Researcher: The binder, an antibody Fv, covers a patch of helix, strands and loops on a bacterial DUF5619 domain-containing protein.

Target: MVMASNELLGFTGNHVRLTIDNPDLDLELATNMAKEKAEELSDDPMLLAWSNGKTGEYYPTADCGSSNKPPWLVFAESRGADIAININDGEYIFLYLAF

Starting binder: VH: EVKLEESGGGLVQPGGSMKLSCAASGFTVGLYTTDWVRQSPEKGLEWVAEILYKSKGGAIHYAESVKGRFTVSRDDSKSSVYLQMNSLRAEDTGIYYCSGIIYAYWGQGTLVTVSA VL: QVVLTQSPGIMSASPGEKVTITCSASSSVSYFYWFQQKPGTSPKLWIYSISILASGVPARFRGSGSGTSYSLTISRMEAEDAATYYCQQLNWDSSTFGGGTKLEIK

Computed backbone of the complex, before any changes:
């Protein structure tokens, strides 16, 4: 079952959706797959933020004070993130600054 | 090629003012965060201020030690970021760097000396 | 304001030796960087997002940590690694640096 992620509502950058049917998919594998995809779009992409929907872990954990958006999304957007790698409709999300 | 170059440093008396420039080339300065960081033998590296991505509000944040005395501005047409420093104190002495694209690029620094 | 305390302030290591530099925060931090600086040069971004090596940084470097405790590790010291290393934390609207660790080659 694929579920839409509201965490990326309003993201104005390049939103790449990947569907990975791998029962062993974890954060490490997802990170590597996202990096490979981001490198197809930019020579030296900088990972600014990520979210693990399986565990609820995310980075960075900065509190922006009053946003209804996840803190990792607010951080990355405010610093110009323009690539989102969205694995399995929000299961893993990686935000890159293309450069 | 991305380049950042600071200028405008020099000798100034306490209470004086000085404006630093950070000239950027190889990227659009308003699309990325720019930070001012200073360095002195006594304090090491010290974050001074940041100006964020323009399209998401372009917020400007200051270190408490400089709030109210320093002002950051950005001029996209000149591909530059500025640091206006007023009411300068001896403890503001140091090398001032501008850094861009989430600290990936740094200028060479410009020396500011506040001394009577 | 978050205070970052680096330890040690100065250390020496022989070629091939494992090096660990620590950075302790007075409260939890949100985003974390390491910088390398050699005399007469600007700082260089070395590690960002706690553990991601910046472009061009040798694979012998590793960053780790969470909460208030962070470290930079060199698996096998090389002469070119002699430098001063600074940690930095960033909250939403404020940032602080550690005092630096000067790493020397024996």

What does it touch?

Modeller: Its CDR-H3 covers hydrophobic M46, L48, L97 and F99, CDR-H2 and CDR-L3 meet the helix bearing F75 and R79, and CDR-L1 lies along Y59 to A62. Bare residue names are the target's; binder residues carry VH or VL, numbered sequentially along each chain. All structures and outcomes here are computed, not measured.

Researcher: What does VL S30Y + VL W92V do to the starting baseline?

Modeller: It is predicted to destabilize the complex. The tyrosine lies against T61 and A62 but loses serine's hydrogen bond to the A62 backbone. Valine, much smaller than tryptophan, gives up packing on C64, V74, F75 and S78.

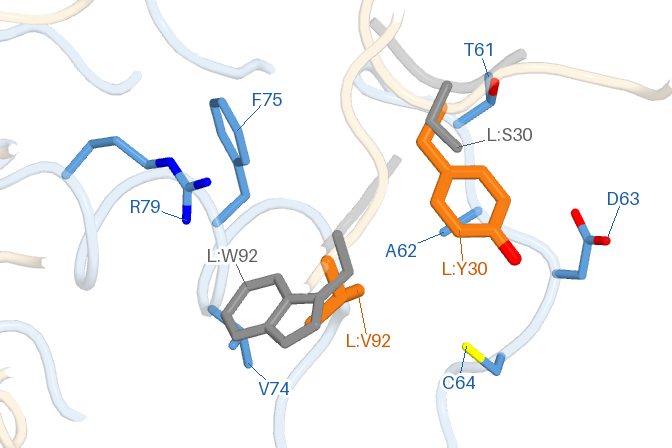
VL S30Y + VL W92V near A62, C64 and F75, with old side chains gray, new ones orange and target residues blue. Dashes in these pictures mark polar contacts in a single prediction; only those that persist from model to model count as bonds in the text.

Researcher: And VH L52Y + VL V29F?

Modeller: Strong destabilization is predicted. The leucine rested on S78 and R79, and the valine grazed T61. The aromatic rings may be too bulky, but no reliable pose emerges to show it.

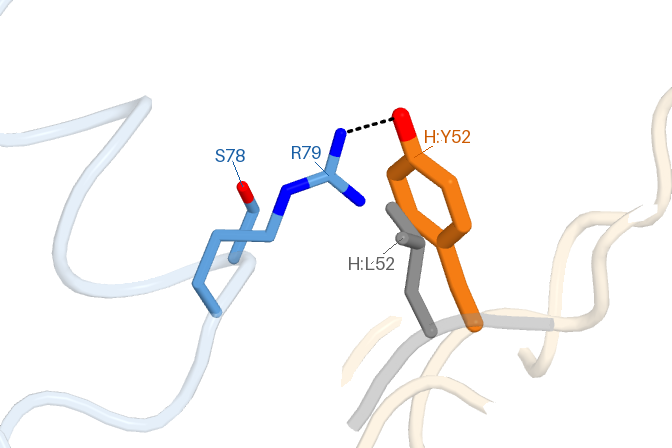
VH L52Y beside S78 and R79.

Researcher: How about VH Y53H + VH A104M?

Modeller: This pair is predicted to stabilize the complex and becomes the baseline. Histidine keeps the backbone hydrogen bond to S78 and the contact with G80. In CDR-H3, methionine packs against M46, which alanine hardly reached. Fuller hydrophobic contact may help, though either edit could be responsible.

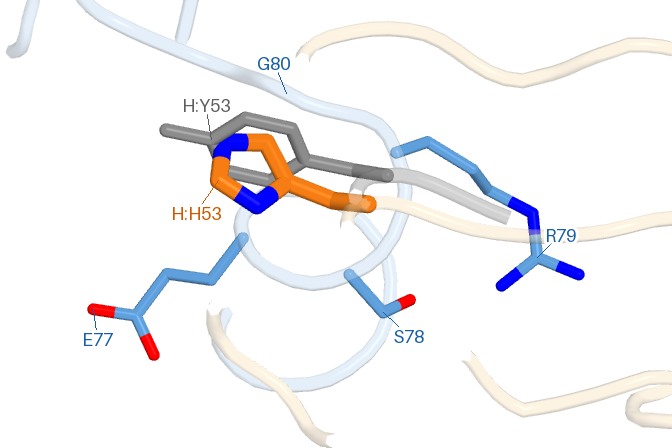
VH Y53H beside S78, R79 and G80.

Researcher: What about VH L52K + VL S30G?

Modeller: The prediction is a less stable complex. Lysine replaces leucine's packing on R79 with a nearby like charge, and glycine has no hydroxyl to bond with the A62 backbone.

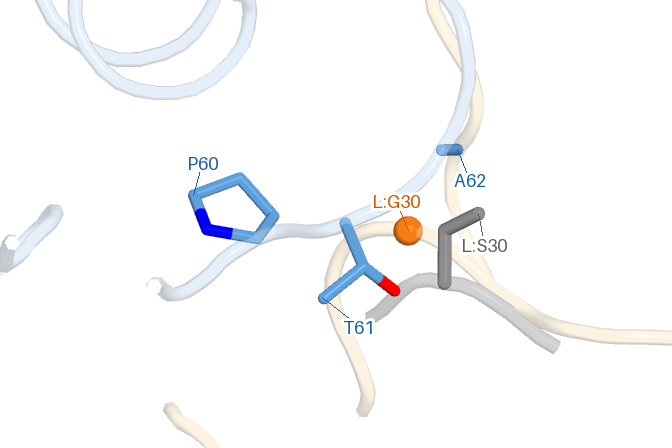
VL S30G beside P60, T61 and A62.

Researcher: And VH L52K + VL L90E?

Modeller: They are predicted to destabilize the complex. The glutamate retains leucine's F75 contact and adds a salt bridge to R79, but the lysine again sits near that positive charge. Hydrogen bonds from VH H53, VL S30 and VL W92 disappear, perhaps outweighing the bridge.

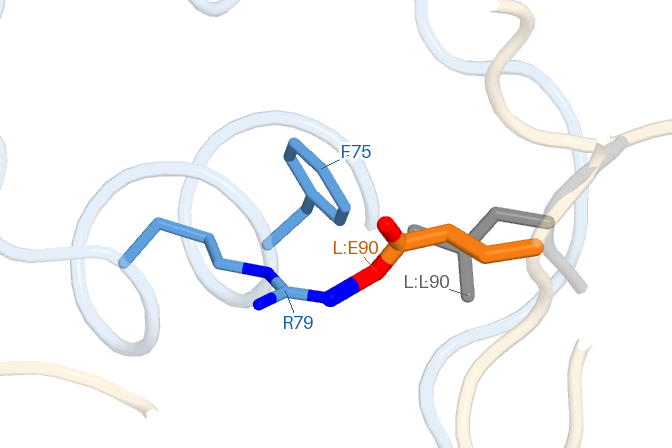
VL L90E beside F75 and R79.

Researcher: What comes of VH K56A + VL W92L?

Modeller: Predicted stability falls. Alanine in CDR-H2 cannot keep lysine's salt bridge to E77, and leucine only skims V74 and F75, where tryptophan packed. Either loss could matter.

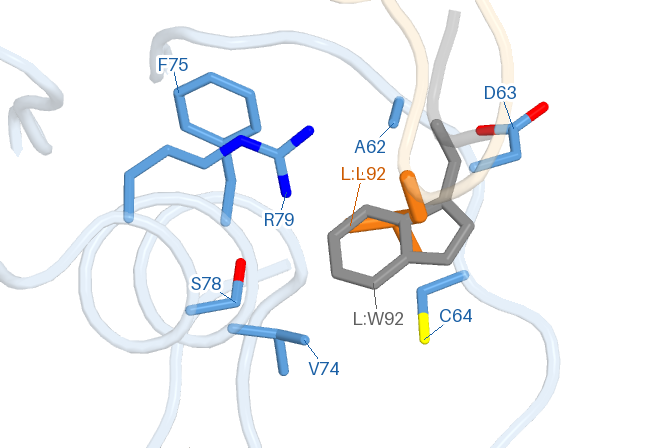
VL W92L near C64, V74, F75 and R79.

Researcher: And VH L52K + VL V29E?

Modeller: This trial is predicted to stabilize the complex, and both edits join the baseline. The lysine, still near R79, now hydrogen-bonds to the S78 backbone. Where valine grazed T61, the glutamate's main chain bonds with those of T61 and A62. VL Y31 also gains L47, while VL S30 releases A62. Since the lysine fared poorly with other partners, a reseated CDR-L1 is a plausible cause.

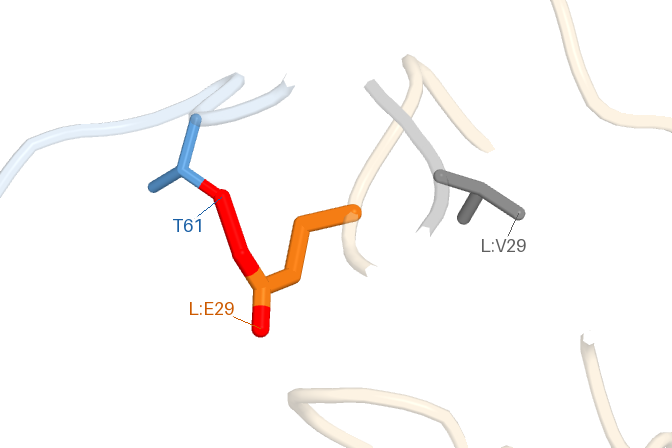
VL V29E beside T61, with the old binder laid onto the new pose.

Researcher: How does VH Y105E + VL Y31L fare?

Modeller: It is predicted to destabilize the complex severely. The VH tyrosine lay against F99, and the VL tyrosine against L47, L48, Y59 and F75. Both rings probably suit those greasy surfaces, but the new pose is too uncertain to apportion blame.

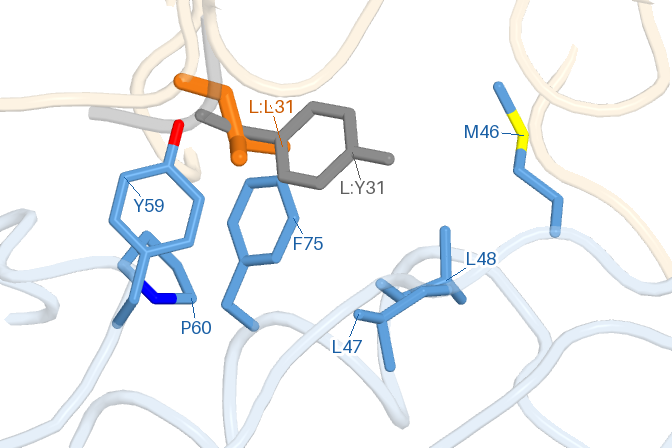
VL Y31L near L47, L48, Y59 and F75.

Researcher: What of VH L31N + VH I101V?

Modeller: A more stable complex is predicted, so this becomes the baseline. VH position 31 has no lasting target contact before or after, and valine packs on F99 as isoleucine did. VH F27 now reaches F99 too; otherwise the contacts explain little.

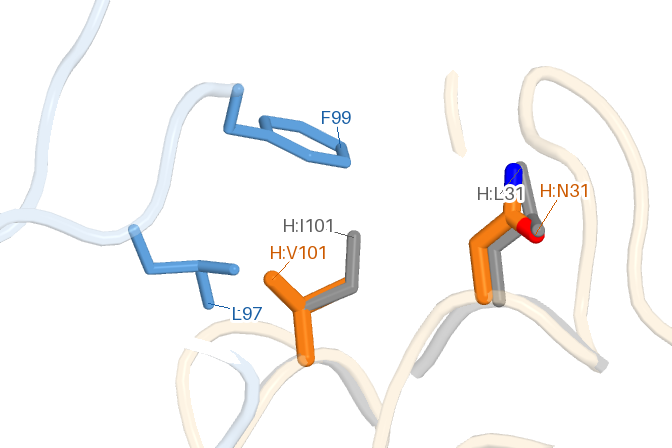
VH L31N + VH I101V, with L97 and F99.

Researcher: And VH T33N + VH I102N?

Modeller: Predicted stability is about unchanged, so the baseline stays. VH N33 hydrogen-bonds to the S78 backbone, which threonine only brushed. VH N102 trades packing on L48 and L97 for M46 contact and hydrogen bonds to R79. Polar gains may offset hydrophobic losses.

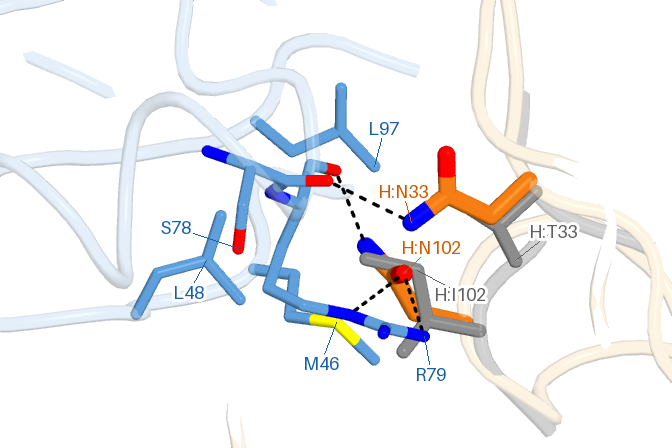
VH T33N + VH I102N among M46, L48, S78, R79 and L97.

Researcher: What about VH I102N + VL L90E?

Modeller: They are predicted to leave stability much as it is. Asparagine again leaves L48 and L97 and bonds to R79, while the glutamate and VH D35 form salt bridges with that arginine. Burying charges costs hydration, which may cancel the benefit.

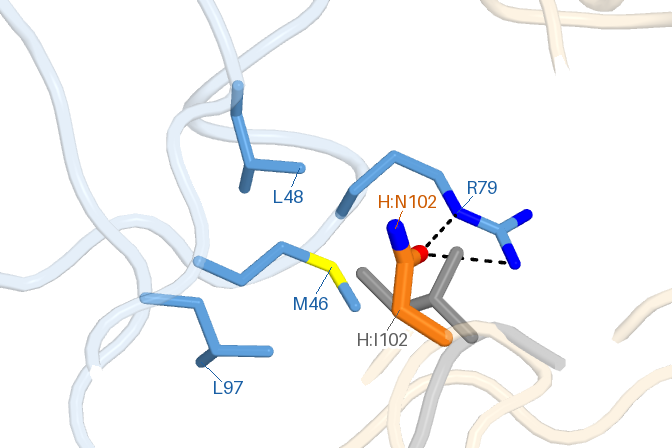
VH I102N among M46, L48, R79 and L97.

Researcher: And VH T33N + VL W92L?

Modeller: This also comes out neutral in the prediction. Asparagine bonds to S78 while VH K52 lets go of it. Tryptophan's packing in this baseline is limited to C64, and leucine keeps that and adds V74 and S78, perhaps explaining why it is tolerated here.

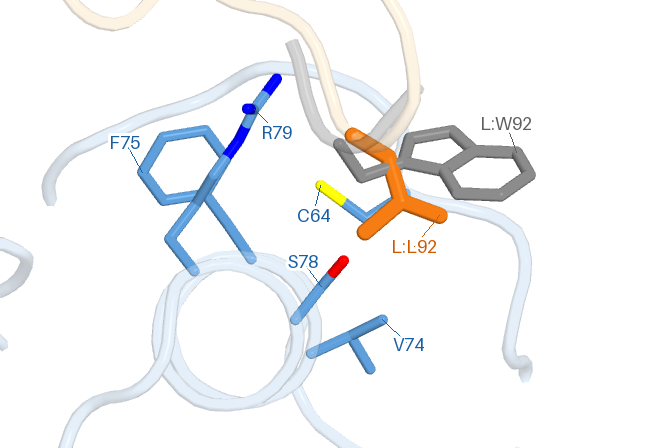
VL W92L near C64, V74, S78 and R79.

Researcher: How about VH I102N + VL F32I?

Modeller: The complex is predicted to be far less stable. Asparagine makes a similar trade as before, so suspicion falls on the isoleucine. It loses the bond that phenylalanine's backbone made to Y59, and VL E29 and VL Y31 lose their bonds to A62 and L47. The ring may hold CDR-L1 in shape.

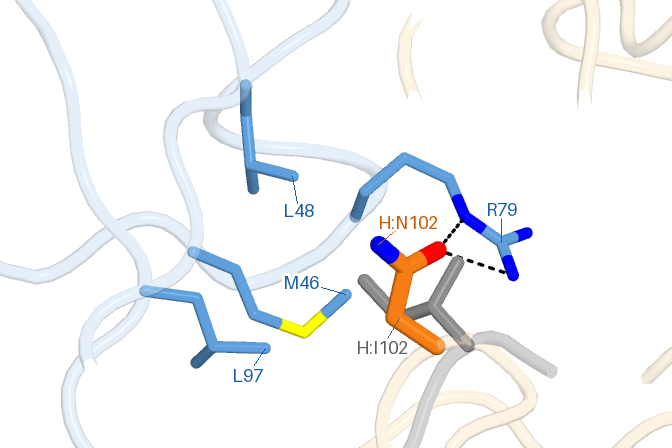
VH I102N among M46, L48, R79 and L97.

Researcher: And VH T33N + VL S30G?

Modeller: The pair is predicted to destabilize the complex. Asparagine again bonds to S78. Glycine, like serine, only brushes Y59 and P60, but neighbouring VL E29 loses its T61 packing and A62 bond. Both trials with this glycine fare worse, suggesting that it loosens the loop.

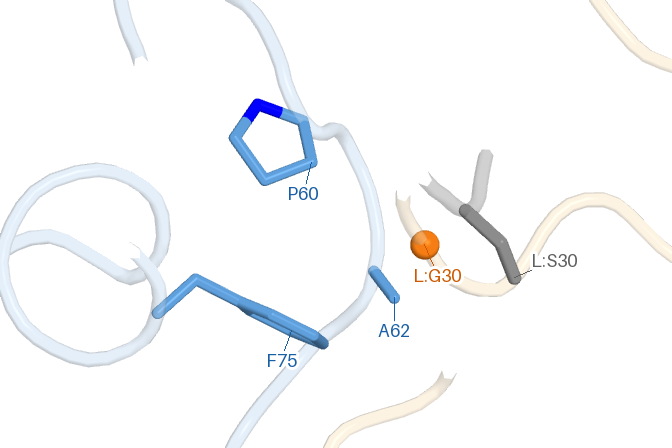
VL S30G near P60, A62 and F75.

Researcher: What does VH T33N + VH Y103F do?

Modeller: No real change in stability is predicted. Asparagine's S78 bond returns, while the contacts of VH H53 and VL W92 with R79 lapse. Neither ring at VH position 103 steadily touches the target.

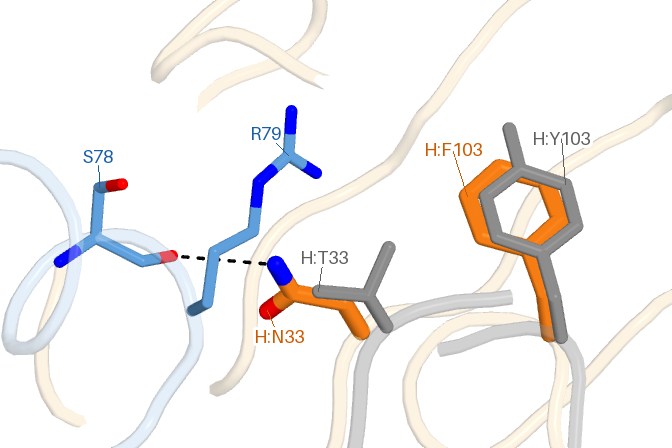
VH T33N + VH Y103F, with S78 and R79.

Researcher: Which design is best overall?

Modeller: The baseline carrying VH L31N + VH L52K + VH Y53H + VH I101V + VH A104M + VL V29E. It is predicted to form a far more stable complex than the start, with a confidently modelled interface.

Final binder: VH: EVKLEESGGGLVQPGGSMKLSCAASGFTVGNYTTDWVRQSPEKGLEWVAEIKHKSKGGAIHYAESVKGRFTVSRDDSKSSVYLQMNSLRAEDTGIYYCSGVIYMYWGQGTLVTVSA VL: QVVLTQSPGIMSASPGEKVTITCSASSSESYFYWFQQKPGTSPKLWIYSISILASGVPARFRGSGSGTSYSLTISRMEAEDAATYYCQQLNWDSSTFGGGTKLEIK

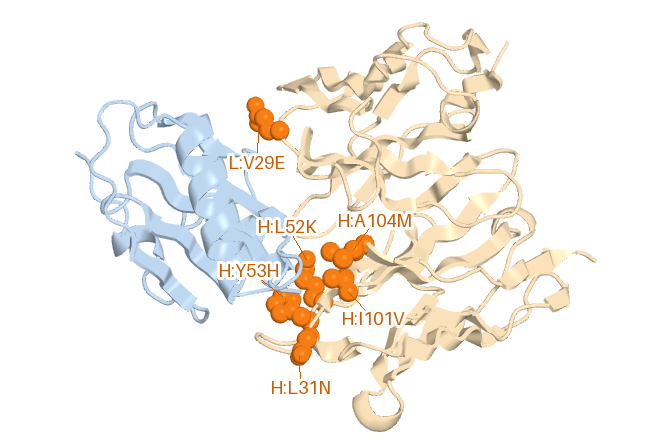
The whole final complex, with the target pale blue, the binder pale orange and side chains that differ from the start as orange spheres.

Researcher: So what does this target want?

Modeller: The predictions favor hydrophobic cover for M46, L97 and F99, supplied by VH F27, VH Y32, VH V101, VH M104 and VH Y105. They favor a CDR-L1 that hydrogen-bonds along Y59 to A62, with VL E29, VL S30 and aromatic VL Y31 and VL F32. At the helix, VH E50 pairs with R79, VH K52 bonds to S78, and a large hydrophobic residue at VL position 92 covers C64.

Extra polar contacts to S78 and R79 generally bring no predicted gain. Bearing in mind that edits come in pairs, the predictions argue against glycine at VL 30, valine at VL 92, aliphatic replacements at VL 31 or 32, glutamate at VH 105, and new rings at VH 52 and VL 29.